Target, a phage head closure protein from Anaerostipes hadrus: MSRTYDRPISIQRINETTETWEDAYKVHASINKTKADNQYLDAGSIRSKKNLTFEIRYFSDLEDISFNLQAYRIIYQGVPFSIEDYDDYMLQHRSVKILGVSY

Starting design, a 93-residue minibinder: SPSFRIELPDEEAARLGFSAVLEVRVEPGLSEATLIVNFASEEDARRVEELFRKYGVDAEREGRVVRIRSRMPLRALVRNARMYIRIIAHYLQ

Folding the sequences together gives this model.
Amino acid sequence: MSRTYDRPISIQRINETTETWEDAYKVHASINKTKADNQYLDAGSIRSKKNLTFEIRYFSDLEDISFNLQAYRIIYQGVPFSIEDYDDYMLQHRSVKILGVSY
Amino acid sequence: SPSFRIELPDEEAARLGFSAVLEVRVEPGLSEATLIVNFASEEDARRVEELFRKYGVDAEREGRVVRIRSRMPLRALVRNARMYIRIIAHYLQ
């Protein structure tokens, strides 16, 4: 199945001096739920966390994300997602899969 | 504070050409971890120290050993350490 990068997202970086989030990159992603990420509801709450995989085309500035996962987050449709994993598939610099978990 | 350590399995260390140990001090909120990597050469250690420091990561070298310190939620520490090992392996190939 071909990849369609059609969902706009913002990747933000924390400004450690001001303690505010600033837009670092605005890119388009292919977004999927993972098999393991949406099956567990915390104590039956409707506030269960959403786990999404954001696949984006690789670009070299993304390297900083791989070293500093905790300094970045993704905004998708106004909802912030923490970055829990970063995978440059087979280290081929083609696409990157980022596992995001909603706040 | 509870602590634990996870070693890179010997089989993987032999394949990669360096050994690694993750030492974790568990705390509420943010835990502390040190990834301790022992390289085959001082030159490799110096290159890795420089790479991590370039990206703002707390890395210090003594001889062939680099210690990389992190502070983040516990659930992320082991995954982050595995990602660092992949980065190091790729960089040195």

The site on the target spans helical residues Glu63, Asp64, Ser66, Phe67, Leu69 and Gln70, strand residues Glu84, Asp85, Tyr86 and Leu99, and loop residues Asn68 and Leu91. The binder meets it with its second and third helices, fifth strand and nearby loops. Every structure and outcome here is an in silico prediction, and none is measured.

The first design combines T34V, M83R and Y84F. Binder Thr34, on the third strand, has no steady target contact. On the third helix, Met83 lies against target Ser66, Leu69 and Tyr86, while Tyr84 rests on target Phe67 and hydrogen-bonds to its backbone. Predicted binding is improved, and this becomes the current lead. Arg83 keeps the contacts with target Leu69 and Tyr86 and hydrogen-bonds to the Ser66 backbone. Phe84 stays on target Phe67 without the hydrogen bond, and Val34 makes no steady contact. Arginine's long stem and polar tip may suit this mixed surface, though the credit cannot be divided.

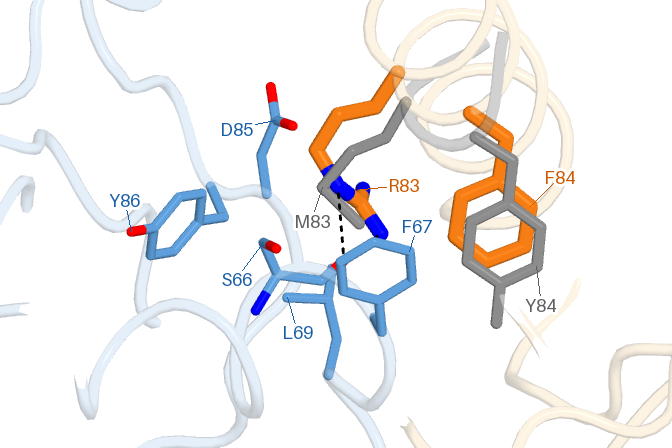
M83R and Y84F near target Ser66, Phe67, Leu69 and Tyr86, with old side chains gray, new ones orange and target residues blue. These views use one predicted model apiece and draw its polar contacts as dashes; the text goes by what most predictions agree on, which may be fewer bonds.

Next come A76E, R79T and F84L. Binder loop residue Ala76 grazes target Glu84, Arg79 on the third helix forms a salt bridge with that glutamate and touches target Asp85, and Phe84 meets target Phe67. Predicted binding is sharply reduced, with no reliable pose. Adding negative charge and removing positive charge beside an acidic patch could be responsible, as could losing the ring.

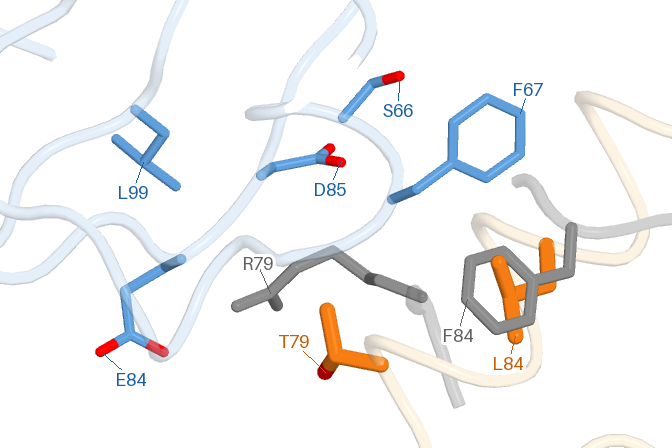
R79T and F84L with target Phe67, Glu84 and Asp85.

F52A changes a residue on the binder's second helix that lies against target Phe67. Predicted binding falls steeply, and the binder cannot be placed with confidence. Alanine probably leaves a hollow where the ring helped enclose the target's phenylalanine.

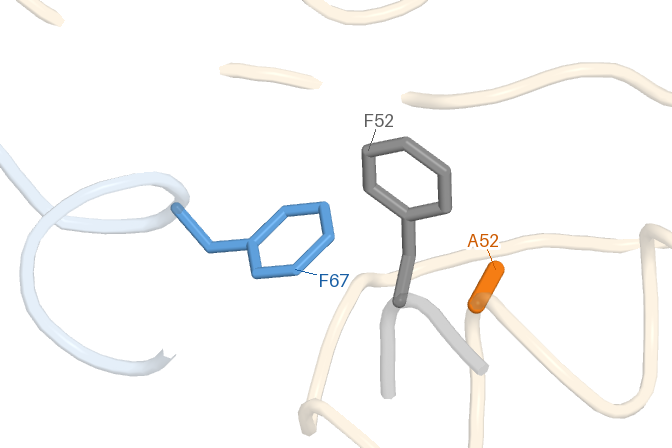
F52A beside target Phe67.

L51F, Y55H and N80L follow. On the binder's second helix, Leu51 touches target Phe67, and Tyr55 contacts target Glu63, Asp64 and Phe67, with a backbone hydrogen bond to Asn68. Binder Asn80, on the third helix, brushes target Leu69. The design has greatly reduced predicted binding and no dependable pose. Reshaping neighboring side chains around target Phe67 may spoil the fit, but no single change can be blamed.

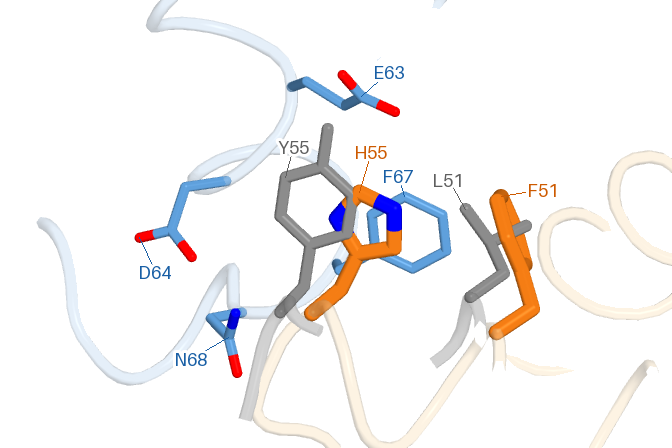
Y55H and L51F with target Glu63, Asp64, Phe67 and Asn68.

L51M alters only the binder leucine that rests on target Phe67. Predicted binding is improved, making this the current lead. Met51 keeps the contact, while binder Arg83 adds a hydrogen bond to target Ser66 itself and binder Arg79 leaves target Asp85. A flexible, unbranched side chain may settle more easily around the ring.

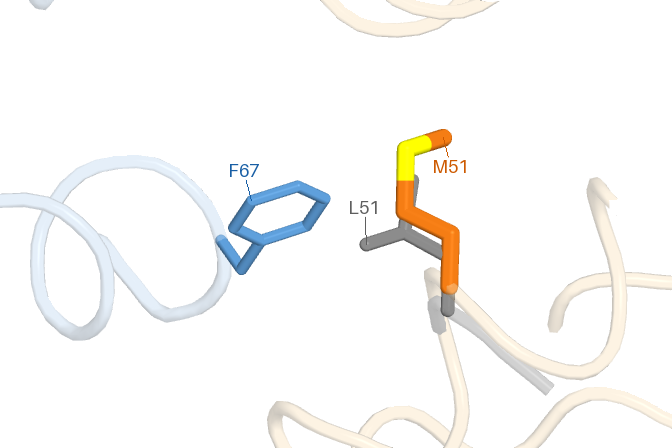
L51M beside target Phe67.

Y55P, R79I and R83M go in together. Binder Tyr55 contacts target Glu63, Phe67 and Asn68. Arg79 forms a salt bridge and a backbone hydrogen bond with target Glu84, and Arg83 hydrogen-bonds to target Ser66 while leaning on Leu69 and Tyr86. Predicted binding is heavily reduced, and no trustworthy pose emerges. Proline can disrupt a helix, and neither arginine replacement can make side-chain hydrogen bonds, so several causes are plausible.

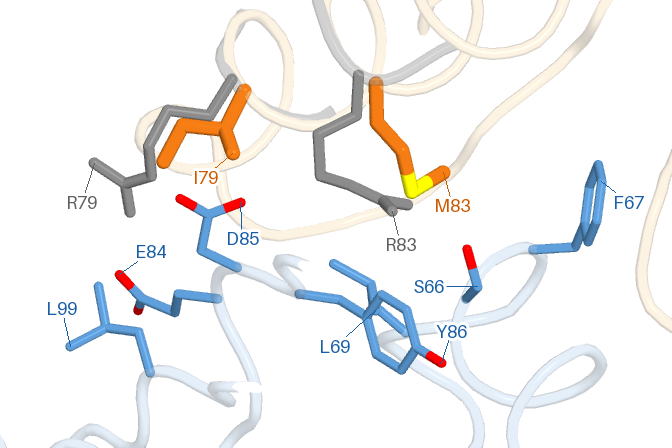
R83M and R79I overlaid on the current lead's pose, near target Ser66, Leu69, Glu84 and Tyr86.

Another design carries Y55F, R71F and N80S. Binder Tyr55 sits against target Glu63 and Phe67 and bonds to Asn68. Arg71, on the fifth strand, and Asn80 only skim target Gln70 and Leu69, respectively. Predicted binding drops a long way, leaving the pose uncertain. Position 55 may favor a polar group near the target's acidic residues, but the accompanying changes could equally be the cause.

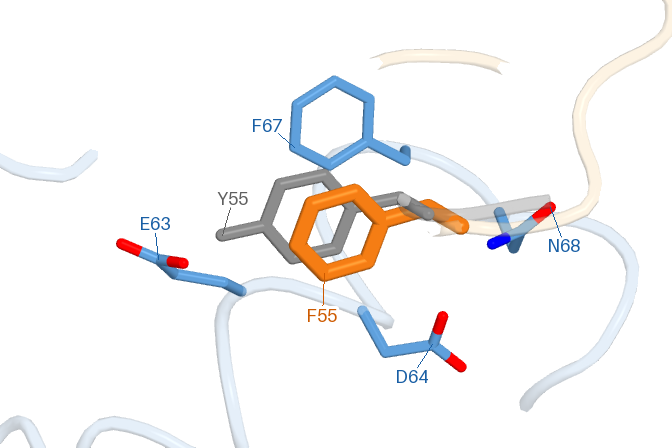
Y55F with target Glu63, Asp64, Phe67 and Asn68.

R75E reverses the charge of a binder loop residue that forms a salt bridge with target Glu84 and also lies near positively charged target Lys49. Predicted binding is reduced. Glu75 finds no steady contact, binder Ala76 slips off target Glu84, and binder Arg83 loses a hydrogen bond to target Ser66. Pairing with the glutamate apparently matters more than avoiding the lysine.

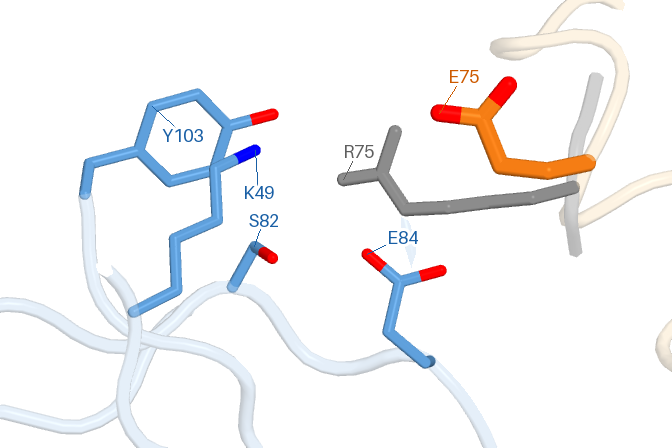
R75E with target Lys49 and Glu84.

V57I adds one carbon to a binder loop residue touching target Phe67. The result is a large reduction in predicted binding, without a credible pose. There may be no spare room at this position.

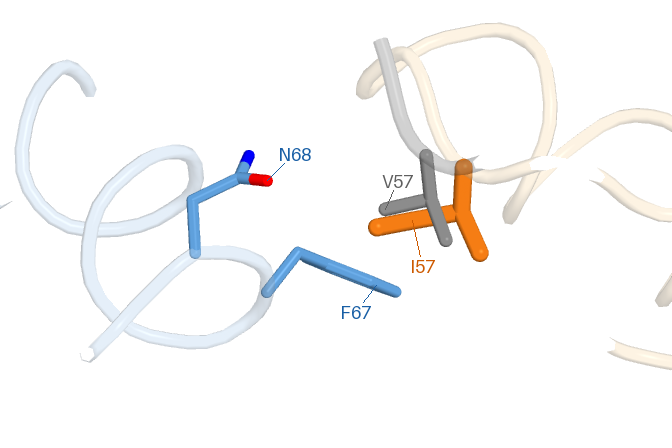
V57I with target Phe67 and Asn68.

V57T, R71M and M72H are tried as a set. Binder Val57 meets target Phe67, while on the fifth strand Arg71 grazes target Gln70 and Met72 rests against it. Predicted binding is strongly reduced, and the placement is unresolved. Threonine has valine's shape but brings a hydroxyl to a nonpolar contact, which may be costly, although the strand changes cloud that reading.

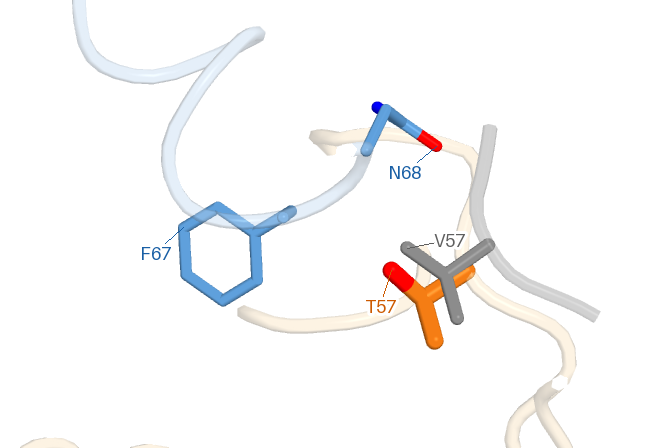
V57T with target Phe67 and Asn68.

The next design has L16A, F39L and A76V. Binder Leu16, on the first helix, and Phe39, in a loop, have no steady target contact, and Ala76 touches target Glu84. Predicted binding is greatly improved, and the design takes over as the current lead. Val76 stays on target Glu84, while Ala16 and Leu39 make no steady contact. Binder Arg79 regains target Asp85 but gives up its salt bridge to Glu84, and binder Arg75 keeps its own bridge with less packing. Valine may cover the glutamate's stem better, or the other changes may adjust the fold. The contacts alone do not explain so large a gain.

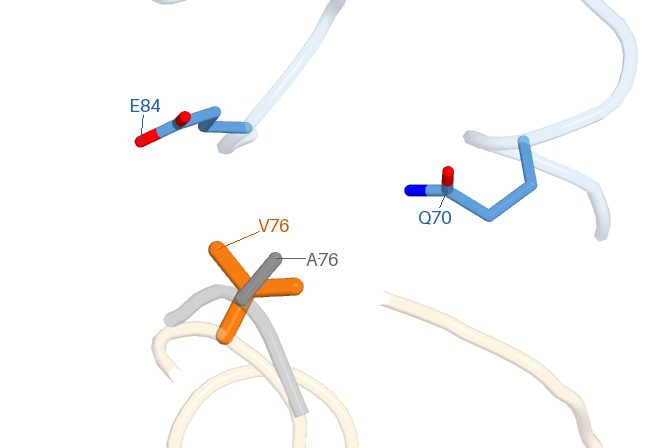
A76V with target Gln70 and Glu84.

M72Y puts a ring in place of the binder methionine lying against target Gln70. This reduces predicted binding. Tyr72 nevertheless keeps that contact, touches target Leu69 and hydrogen-bonds to its backbone. Binder Arg79 trades target Asp85 for a salt bridge with Glu84. The added contacts do not account for the decline, though a rigid ring might strain the fit.

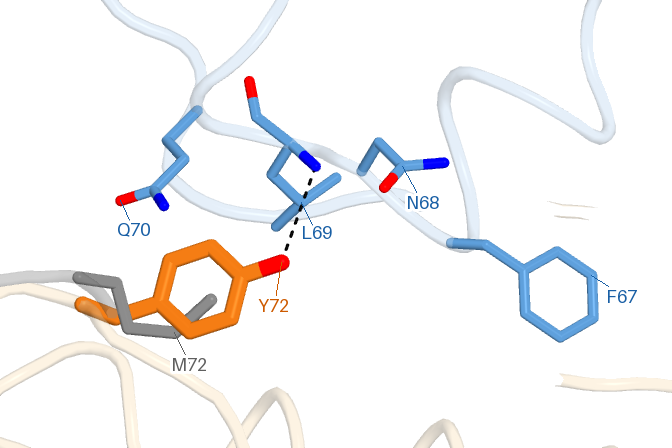
M72Y with target Leu69 and Gln70.

F4Y, E27R and R64S affect the binder's first strand and two loops, where none of the old residues steadily touches the target. Predicted binding is essentially unchanged, and the current lead stays. The new residues make no steady contact either, which probably explains the indifference.

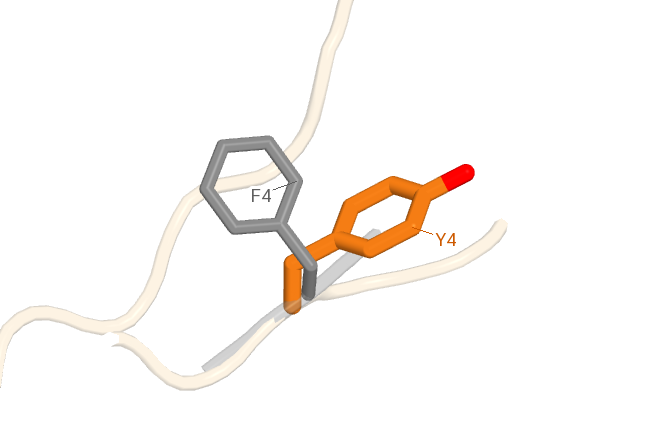
F4Y, with no target residue close enough to be drawn.

F52L, R83E and I87L come next. Binder Phe52 and, on the third helix, Ile87 both contact target Phe67, while Arg83 bonds to target Ser66 and lies on Leu69 and Tyr86. Predicted binding is severely reduced, with no convincing pose. The leucines may reshape the pocket for target Phe67, and glutamate cannot donate arginine's hydrogen bonds. Their separate effects are unknown.

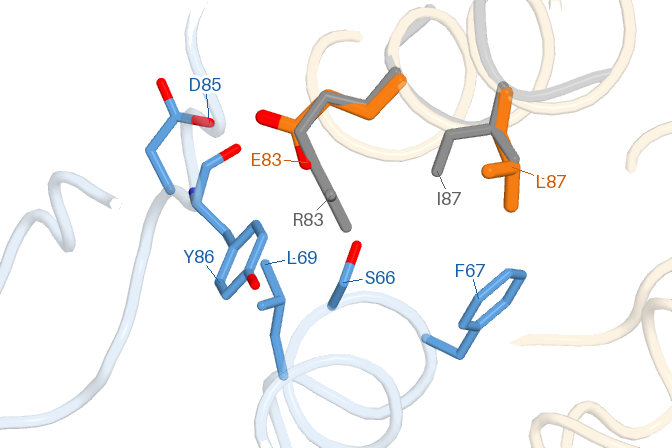
R83E and I87L overlaid on the current lead's pose, near target Ser66, Phe67, Leu69 and Tyr86.

Y55H now appears alone, replacing the binder tyrosine that contacts target Glu63, Asp64, Phe67 and Asn68. Predicted binding is reduced. His55 gains a hydrogen bond to target Glu63 and keeps Phe67 and the backbone bond to Asn68, but loses Asp64. The smaller ring seems to cover this surface less well, despite the new bond.

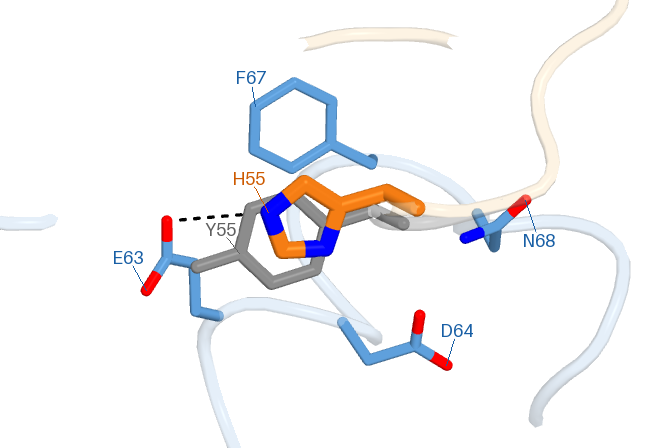
Y55H with target Glu63, Asp64, Phe67 and Asn68.

R79P, R83E and I87V all fall on the binder's third helix. Arg79 hydrogen-bonds to the backbone of target Glu84 and touches Asp85, Arg83 engages target Ser66, Leu69 and Tyr86, and Ile87 meets target Phe67. A steep reduction in predicted binding follows, and no pose is reliable. A helical proline, a charge reversal near the target's acidic strand and a smaller nonpolar side chain could each contribute.

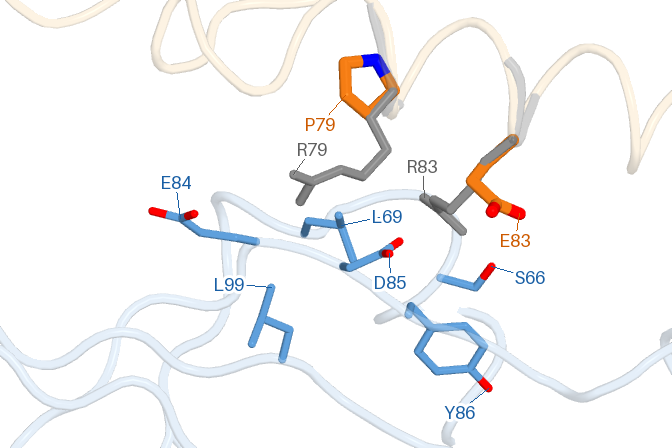
R83E and R79P overlaid on the current lead's pose, near target Ser66, Glu84, Asp85 and Tyr86.

R83M by itself restores the starting residue, removing the binder arginine that hydrogen-bonds to target Ser66 and rests on Leu69 and Tyr86. Predicted binding is greatly reduced, and the pose is no longer well defined. The current lead likely depends on those hydrogen bonds. The starting design does dock with methionine here, so that dependence may reflect the other changes made since.

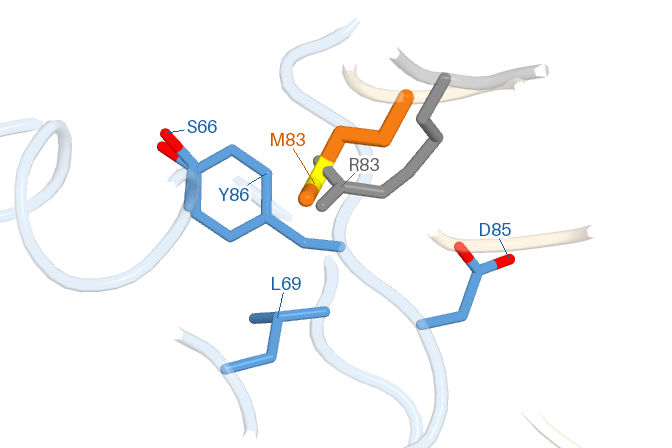
R83M with target Ser66, Leu69, Asp85 and Tyr86.

The best design overall carries L16A, T34V, F39L, L51M, A76V, M83R and Y84F. Its predicted binding is greatly improved over the start, and its modelled interface is confident.

Final sequence: SPSFRIELPDEEAARAGFSAVLEVRVEPGLSEAVLIVNLASEEDARRVEEMFRKYGVDAEREGRVVRIRSRMPLRVLVRNARRFIRIIAHYLQ

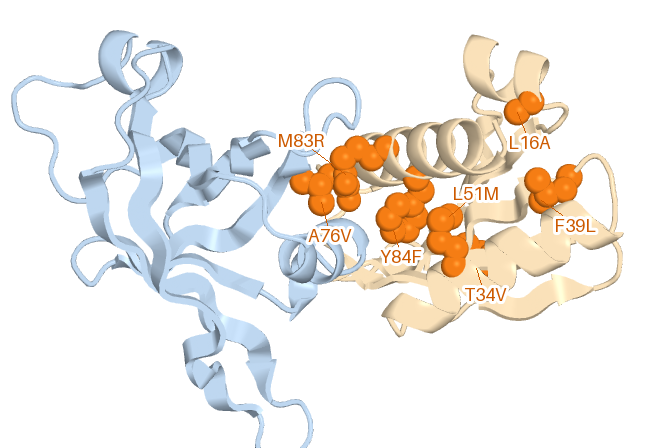
The final complex, with the target pale blue, the binder pale orange and side chains that differ from the start as orange spheres.

The predictions favor a close-fitting, largely nonpolar pocket around target Phe67, built from binder Met51, Phe52, Tyr55, Val57, Phe84 and Ile87. Single changes support flexible methionine at 51, a large ring at 52, tyrosine over histidine at 55 and compact valine at 57. Positions 84 and 87 vary only alongside others, so their preferences are less certain.

Around this pocket, the predictions favor binder Arg83 hydrogen-bonding to target Ser66, binder Arg75 pairing with target Glu84, and binder Met72 against target Gln70. Binder Val76 and Arg79 also sit well on the target's acidic Glu84 and Asp85 patch, though neither is tested alone. The changes to avoid are shrinking binder Phe52, enlarging Val57, replacing Arg83, putting tyrosine at 72 and bringing negative charge toward that patch. An extra hydrogen bond does not by itself promise better predicted binding.